# A nanobody at the strand and helix face of a fungal thioredoxin

The surface this nanobody covers on a thioredoxin from Kickxellomycotina is made of a β-strand, the C-terminal helix beside it and the surrounding loops. All complexes described here are models, and every binding outcome is predicted from them rather than measured.

Target sequence: MRFSQRRLYSSKGGQVLEATEANFEKDVLESPVPTVVDFYADWCGPCKMLGPIIEKAVKKDARVNLAKVNVDENLTLASDYKITSLPTVVGFRNGEPVAAFVGMRPPAAVEEFIQSIATDTEK

Starting nanobody: QVQLVESGGGSVQAGGSLRLSCVASGDTSGILALGWFRQAPGKEREGVAALLKIGDKTYYADSVKGRFTVSLDNAKNTVYLQMNSLKPEDTALYYCAAGTFTLVGYLNEANYDYWGQGTQVTVSA

Co-folded model of the target and the binder:
């Protein structure tokens, strides 16, 4: 157990973490900070291009966190959320999926997506 | 590239029920949100119910909560709107819509790129 190295990423924005079936509930669903979840696989070319774009946008906005989920290592989690295409990006707020997209998007669209889930009011 | 075809509309007495269907065809692999909208004569089009395929989350306008149910049959690429306890104010042209990139606010029509032609629902007093 690595409690002595425990990051407080779920309690503040701008953090990037690897999420798994073991920590998803605590670090994403129970997070007080909205979270962008990037479902990816190592073989997925578009995922490799999108990941850095999302990471940059999350660090720029800093009101949300980024959780990366490798679907090949987390088959049950991917199945529970019906992930059928990659990349799939899902915004979570208060334990609920509130926004999503599939496929590559330009940086401006990713920034708009993040801003949408970061605000307290429905746009 | 995505085609949506609504059916199941018609005339019904107040208190009655109808089930609308919407069949999606074409390149449906990117669809993440499916919604039902309606437009009554002289009114703006409004969101009624929506389903986010991610997590099977559903959303309803306050005016229809408890009376309407949205659901999806993935095998048939068909989304349904079960409308119970219908009222004259539910009279409208009902549209099916699909979105591939969504922001918060699933009853906001801006989240939907593809639209059907609509099916008329008429509820008599």
């Amino acid at each position: 157990m690595r409690f002595s190295q425990r990051r407080l990423y779920s309690s503040k924005g701008g953090q990037v973490l690897e999420a798994t079936e073991a920590n998803f509930e605590k670090d994403v669903l129970e997070s007080p900070v909205p979270t962008v979840v990037d479902f990816y696989a190592d073989w997925c070319g578009p995922c490799k291009m999108l990941g850095p774009i999302i990471e940059k946008a999350v660090k720029k906005d800093a009101r949300v966190n980024l959780a990366k989920v490798n679907v090949d290592e987390n088959l049950t989690l991917a199945s529970d959320y019906k992930i059928t295409s990659l990349p799939t990006v899902v915004g979570f707020r208060n334990g609920e999926p509130v926004a999503a997209f599939v496929g590559m998007r330009p940086p401006a669209a990713v920034e708009e997506f993040i801003q949408s889930i970061a605000t307290d009011t429905e746009k | 590239q995505v085609q949506l075809v609504e059916s199941g509309g018609g005339s019904v007495q107040a208190g009655g029920s109808l089930r609308l269907s919407c069949v999606a065809s074409g390149d449906t692999s990117g669809i993440l949100a499916l919604g039902w909208f309606r437009q009554a004569p002289g009114k703006e089009r409004e969101g009624v119910a929506a389903l986010l395929k991610i997590g099977d989350k559903t959303y309803y306008a306050d005016s229809v909560k408890g009376r309407f149910t949205v659901s999806l049959d993935n095998a048939k690429n068909t989304v349904y709107l079960q409308m119970n306890s219908l009222k004259p104010e539910d009279t409208a042209l009902y549209y099916c819509a699909a979105g591939t990139f969504t922001l918060v606010g699933y009853l906001n029509e801006a989240n939907y790129d593809y639209w059907g032609q609509g099916t008329q629902v008429t509820v008599s007093a």

Numbering runs sequentially along each chain, without an antibody numbering scheme. Substitutions always refer to the binder, and each trial is built on and compared with the best design so far. Both chains can carry an F101 and an R105, so ownership matters.

## CDR3, from the strand to the target's tail

With T102S in place, the binder is predicted to match the starting design. In CDR3, T102 pairs backbone to backbone with target A100 and makes a further hydrogen bond to that residue's backbone. Serine keeps only the pairing, which suggests that the main chain matters more here. Threonine stays.

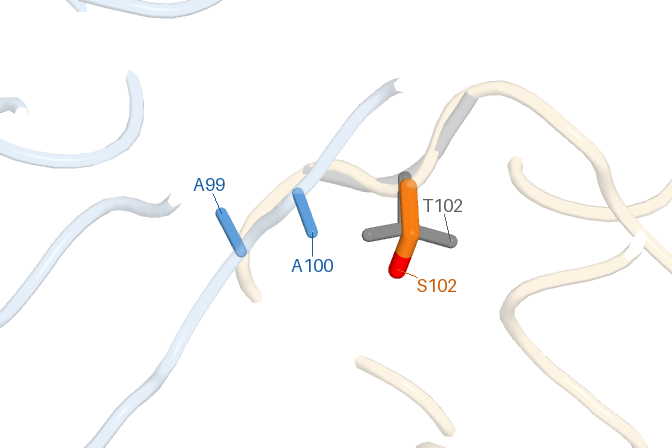
T102S near target A99 and A100, with the old side chain in gray, the new one in orange and target residues in blue. Only one of the repeated predictions is pictured each time, with dashes for its possible hydrogen bonds; the text goes by what most predictions agree on, which may be fewer bonds.

Consider G105R, also in CDR3, which is predicted to improve binding. Glycine has no steady contact, whereas arginine lies against D120 in the target's tail and forms a salt bridge with it. Binder V104 also reaches D120, and binder Y59 trades a hydrogen bond to target P97 for contact with E122. A long, positive side chain plausibly suits this acidic stretch, and G105R is carried forward.

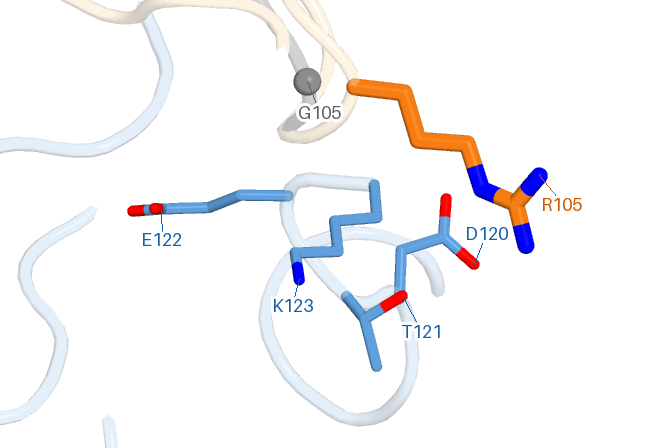
G105R beside target D120, T121, E122 and K123.

## CDR2 at the start of the strand

What G55E produces in the model is far weaker binding. Glycine only grazes target P97. Glutamate rests against target Y81 and P97, but brings its negative charge close to E96, while binder F101 and L103 lose some contact with the helix. Charge repulsion is the likely cost, and glycine stays.

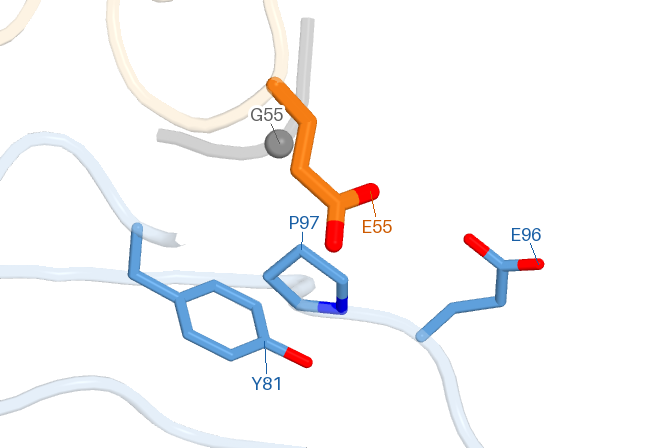
G55E among target Y81, E96 and P97.

With L52F in place, the binder is predicted to outbind the best design so far by a wide margin. Leucine covers target P97 and V98, and phenylalanine extends that coverage to A99 and A100. The small alanine side chains probably leave room for a broad, nonpolar ring. Elsewhere, binder R105 gains a hydrogen bond to the backbone of target K123, and binder Y106 loses one to A99. L52F is kept.

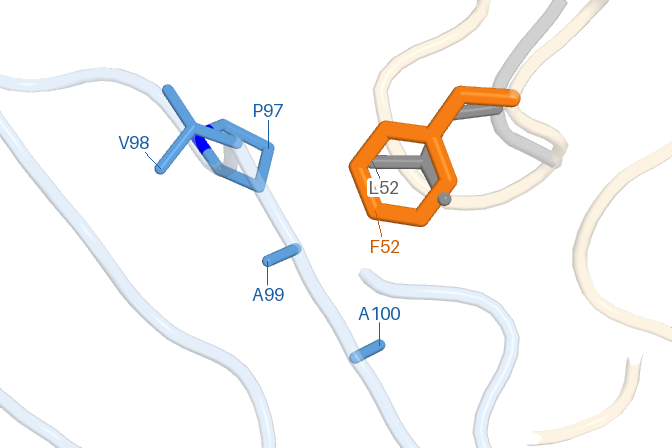
L52F along target P97, V98, A99 and A100.

## The flanks of the strand

Consider the pair L32I/Y106H, which is expected to improve binding. In CDR1, isoleucine retains leucine's contacts with target A100 and F101 but lets go of V102. In CDR3, histidine preserves tyrosine's hydrogen bond to the backbone of target V98 without packing against that residue. Meanwhile, binder K57 gains a hydrogen bond to the backbone of target P97, and binder V104 meets I117, although other contacts lapse. The local changes do not explain the gain, and neither substitution can be credited alone. Both are carried forward.

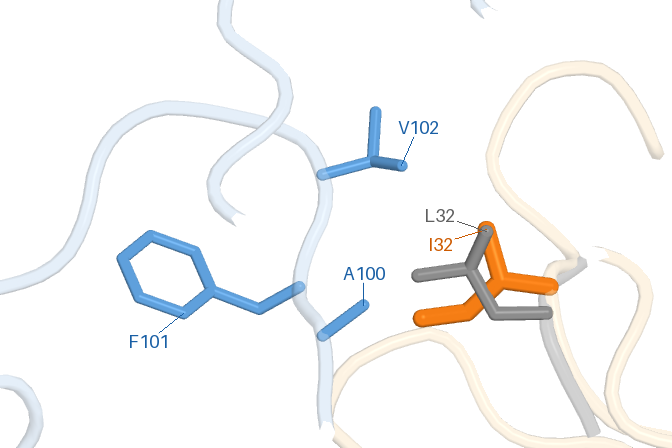
L32I, one substitution of the pair, beside target A100, F101 and V102.

What S29A produces in CDR1 is essentially unaltered predicted binding. Serine and alanine both bond to target S85 through their backbone, so the serine hydroxyl seems dispensable. The design keeps S29.

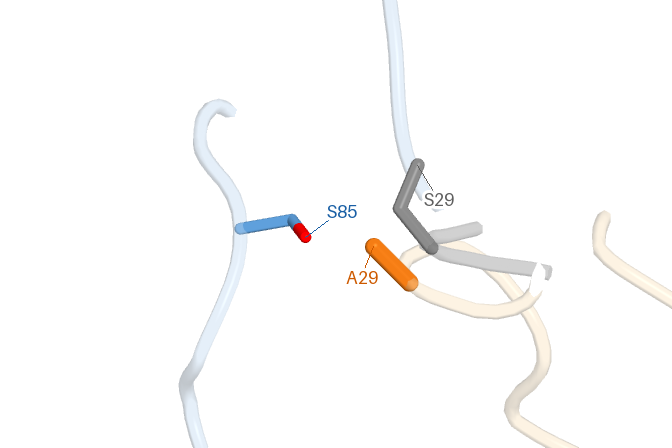
S29A next to target S85.

With G55T in place, the modeled binder appears to match the best design so far. Glycine now has no steady contact, and threonine adds one with target P97. Binder T102 regains a hydrogen bond to A100, while the K57 bond and V104 contact just acquired are lost. A small, neutral side chain evidently fits without net benefit, and it is not adopted.

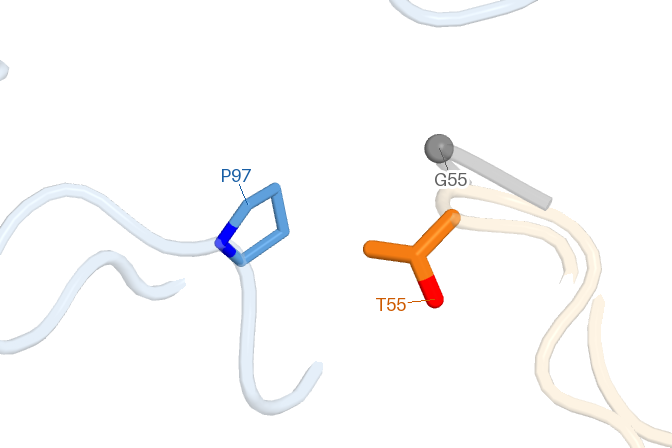
G55T next to target P97.

## The nonpolar center

Consider F101K, which is predicted to worsen binding greatly. The binder's phenylalanine, in CDR3, nestles among target F101, R105, A109 and F113, bridging strand and helix. Lysine gives up all of these and only brushes target A100, while binder T100 loses its backbone pairing with V102. A flexible, charged chain is probably a poor substitute for a ring in this largely nonpolar site. Phenylalanine stays.

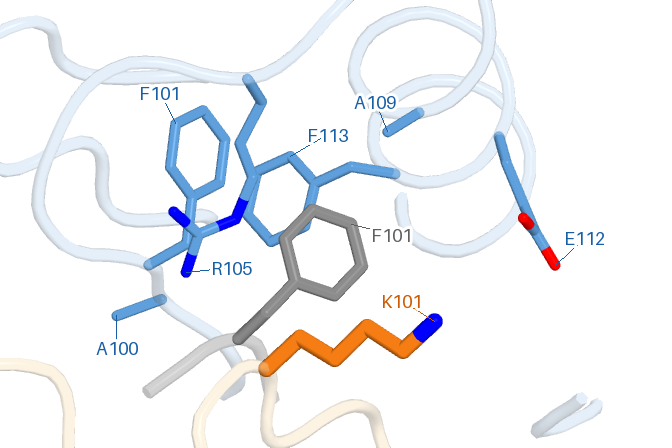
F101K with target A100, F101, R105, A109, E112 and F113.

What F52I/T100N produces is far weaker predicted binding. Isoleucine makes no steady contact where phenylalanine covered target P97 through A100. Asparagine, in CDR3, reproduces threonine's hydrogen bonds to target V102 and R105. The contacts point to the missing ring as the likelier cause, though the trial does not separate the substitutions. Neither is kept.

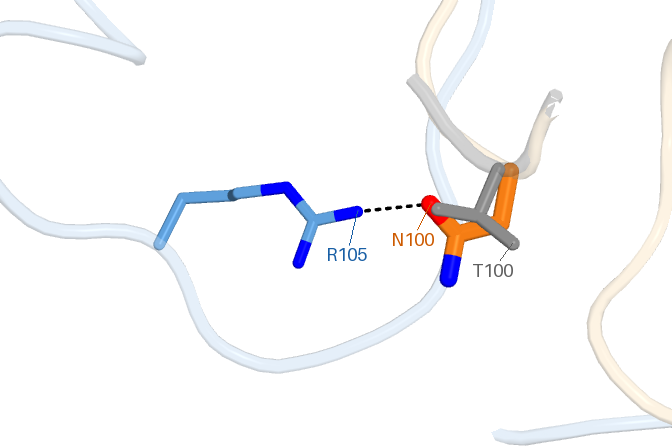
T100N, one substitution of the pair, beside target R105.

With F101I/R105A in place, the binder is predicted to fall far short of the best design so far. Isoleucine still touches target F101 but no longer reaches target R105, A109 or F113. The binder's arginine had lain along target D120, E122 and K123 and hydrogen-bonded to T121 and K123, whereas alanine merely skims the tail. The salt bridge from framework D62 to target K123 also disappears. Either shortened side chain could account for the decline, and both are discarded.

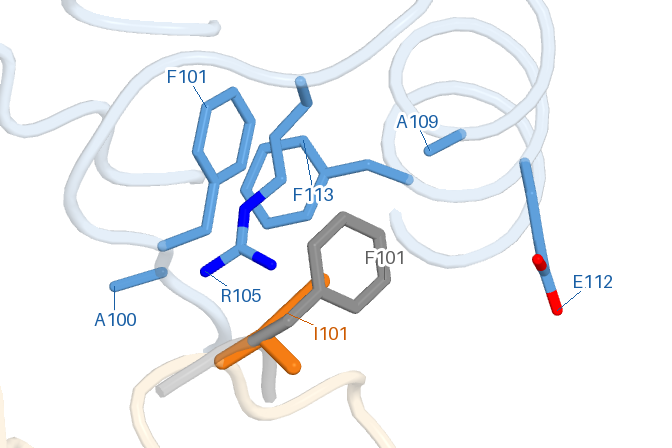
F101I, one substitution of the pair, with target A100, F101, R105, A109, E112 and F113.

## CDR2 between target Y81 and the strand

Consider G55Q, which is expected to leave binding about the same. Where glycine makes no steady contact, glutamine touches target Y81 and P97, as glutamate did on an earlier design. The two are similar in size, so the contrast supports charge as the trouble with G55E. Glycine remains.

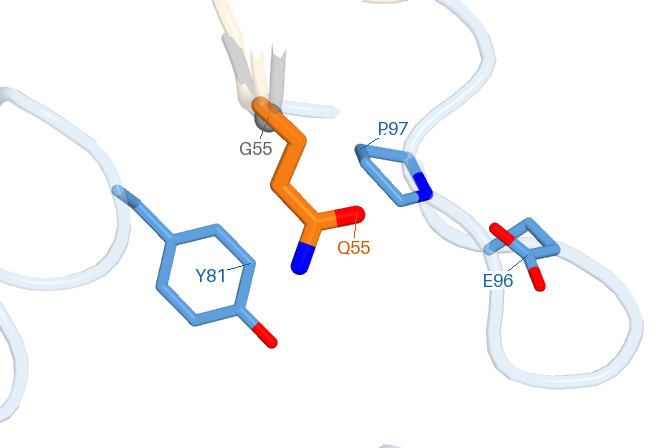
G55Q among target Y81, E96 and P97.

What D56Y produces in the model is much the same binding. Aspartate forms a salt bridge with target K82, and tyrosine finds no steady partner. The bridge apparently contributes little, as is common for ion pairs exposed to water. D56 is retained.

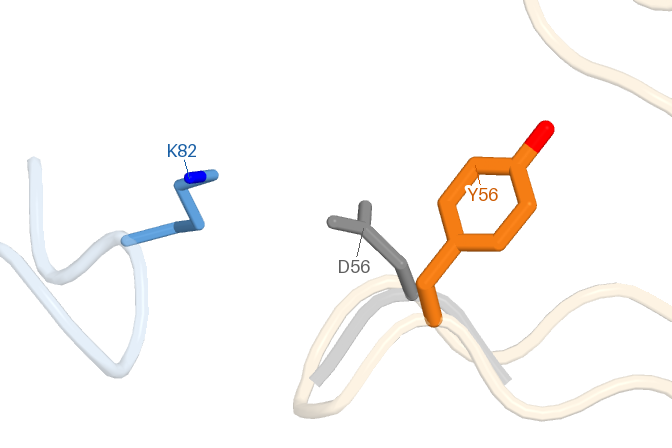
D56Y near target K82.

With I54K in place, the binder is predicted to underperform the best design so far by a large margin. Isoleucine fits against target Y81, V90 and P97, while lysine holds no steady contact. Binder K57 loses its bond to P97, and even framework D62 parts from target K123, suggesting a wider shift in pose. This hydrophobic patch seems unable to accommodate the charge, and isoleucine stays.

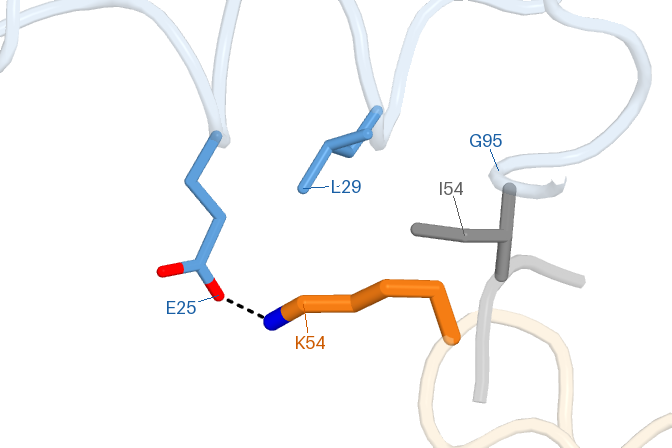
I54K with target E25, L29 and G95, shown with the old binder laid onto the new pose.

Consider F52Y, which is predicted to worsen binding. Tyrosine still covers target V98, A99 and A100 and adds hydrogen bonds to the backbone of both alanines. However, it loses phenylalanine's contact with P97, and binder K57 and V104 lose contacts too. Satisfying the hydroxyl may displace the ring, and the new bonds may not repay the cost of removing that group from water. Phenylalanine is retained.

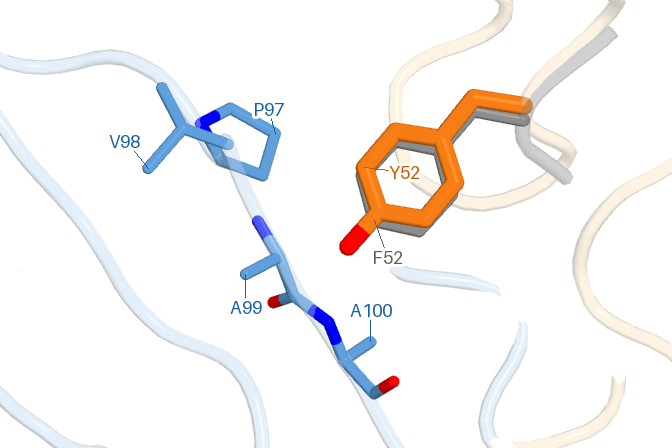
F52Y along target P97, V98, A99 and A100.

## The CDR1 rim

What G30R produces is little change in predicted binding. Glycine hardly touches target V102. Arginine lies against it and bonds to its backbone, but also approaches the positive charge of target R105. These effects may cancel, and glycine stays.

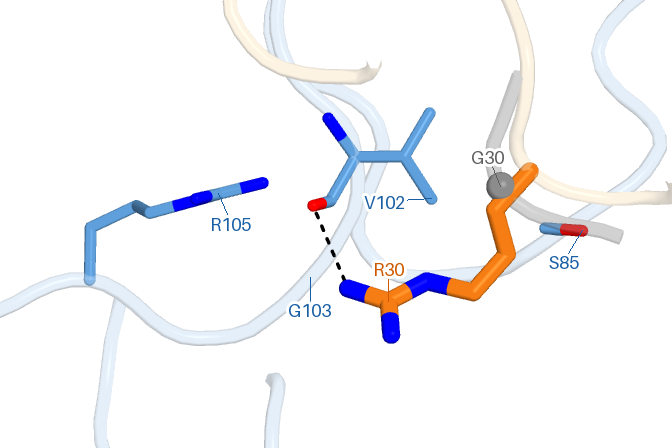
G30R among target S85, V102, G103 and R105.

With S29V in place, the modeled binder appears to match the best design so far. Serine's backbone hydrogen bond to target S85 gives way to glancing contact with T84 and S85. Even that bond seems to matter little, and the substitution is not adopted.

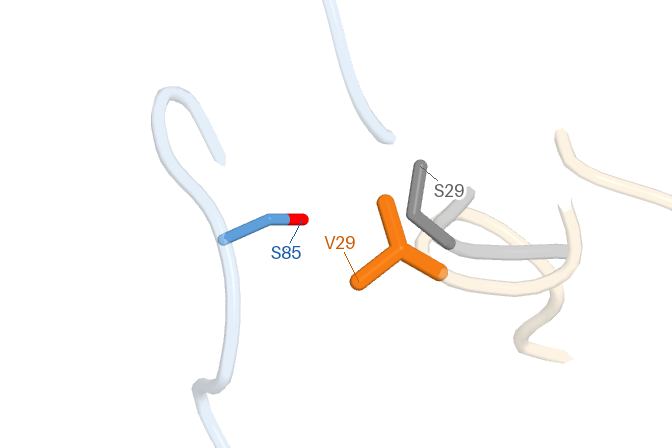
S29V next to target S85.

## The assembled interface

The best design overall carries L32I/L52F/G105R/Y106H. It is predicted to bind far better than the starting nanobody, and its interface is modeled with confidence.

Final nanobody: QVQLVESGGGSVQAGGSLRLSCVASGDTSGIIALGWFRQAPGKEREGVAALFKIGDKTYYADSVKGRFTVSLDNAKNTVYLQMNSLKPEDTALYYCAAGTFTLVRHLNEANYDYWGQGTQVTVSA

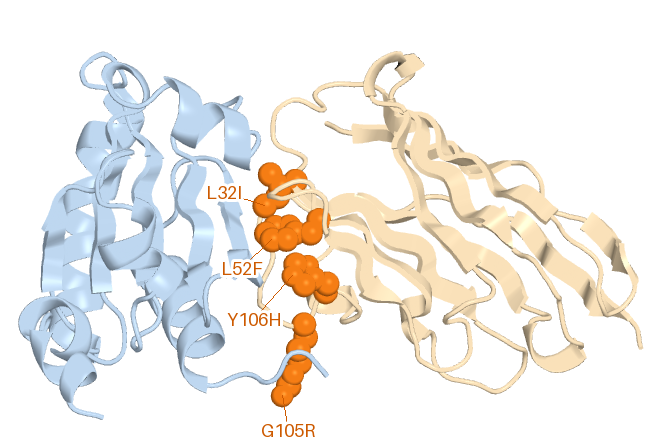
The whole final complex, with the target in pale blue, the binder in pale orange and the side chains that differ from the start as orange spheres.

## What this surface asks of a binder

The predictions favor nonpolar side chains at the core: phenylalanine at binder position 52 over target P97 through A100, isoleucine at 54 against target Y81, V90 and P97, and phenylalanine at 101 between strand and helix. They also favor arginine at binder position 105 along the target's tail, and I32 with H106 as a pair. Binder T100 and T102 pair with the strand through their backbones, while L103 and V104 cover the helix, although those last two were never varied.

Binder positions 29, 30, 56 and 102 tolerate the replacements tried, and 55 accepts neutral threonine or glutamine. The predictions argue against lysine at 54 or 101, a negative charge at 55 near target E96, and a hydroxyl on the ring at 52. Smaller side chains at 52, 101 and 105 also look risky, though those replacements were made only in pairs.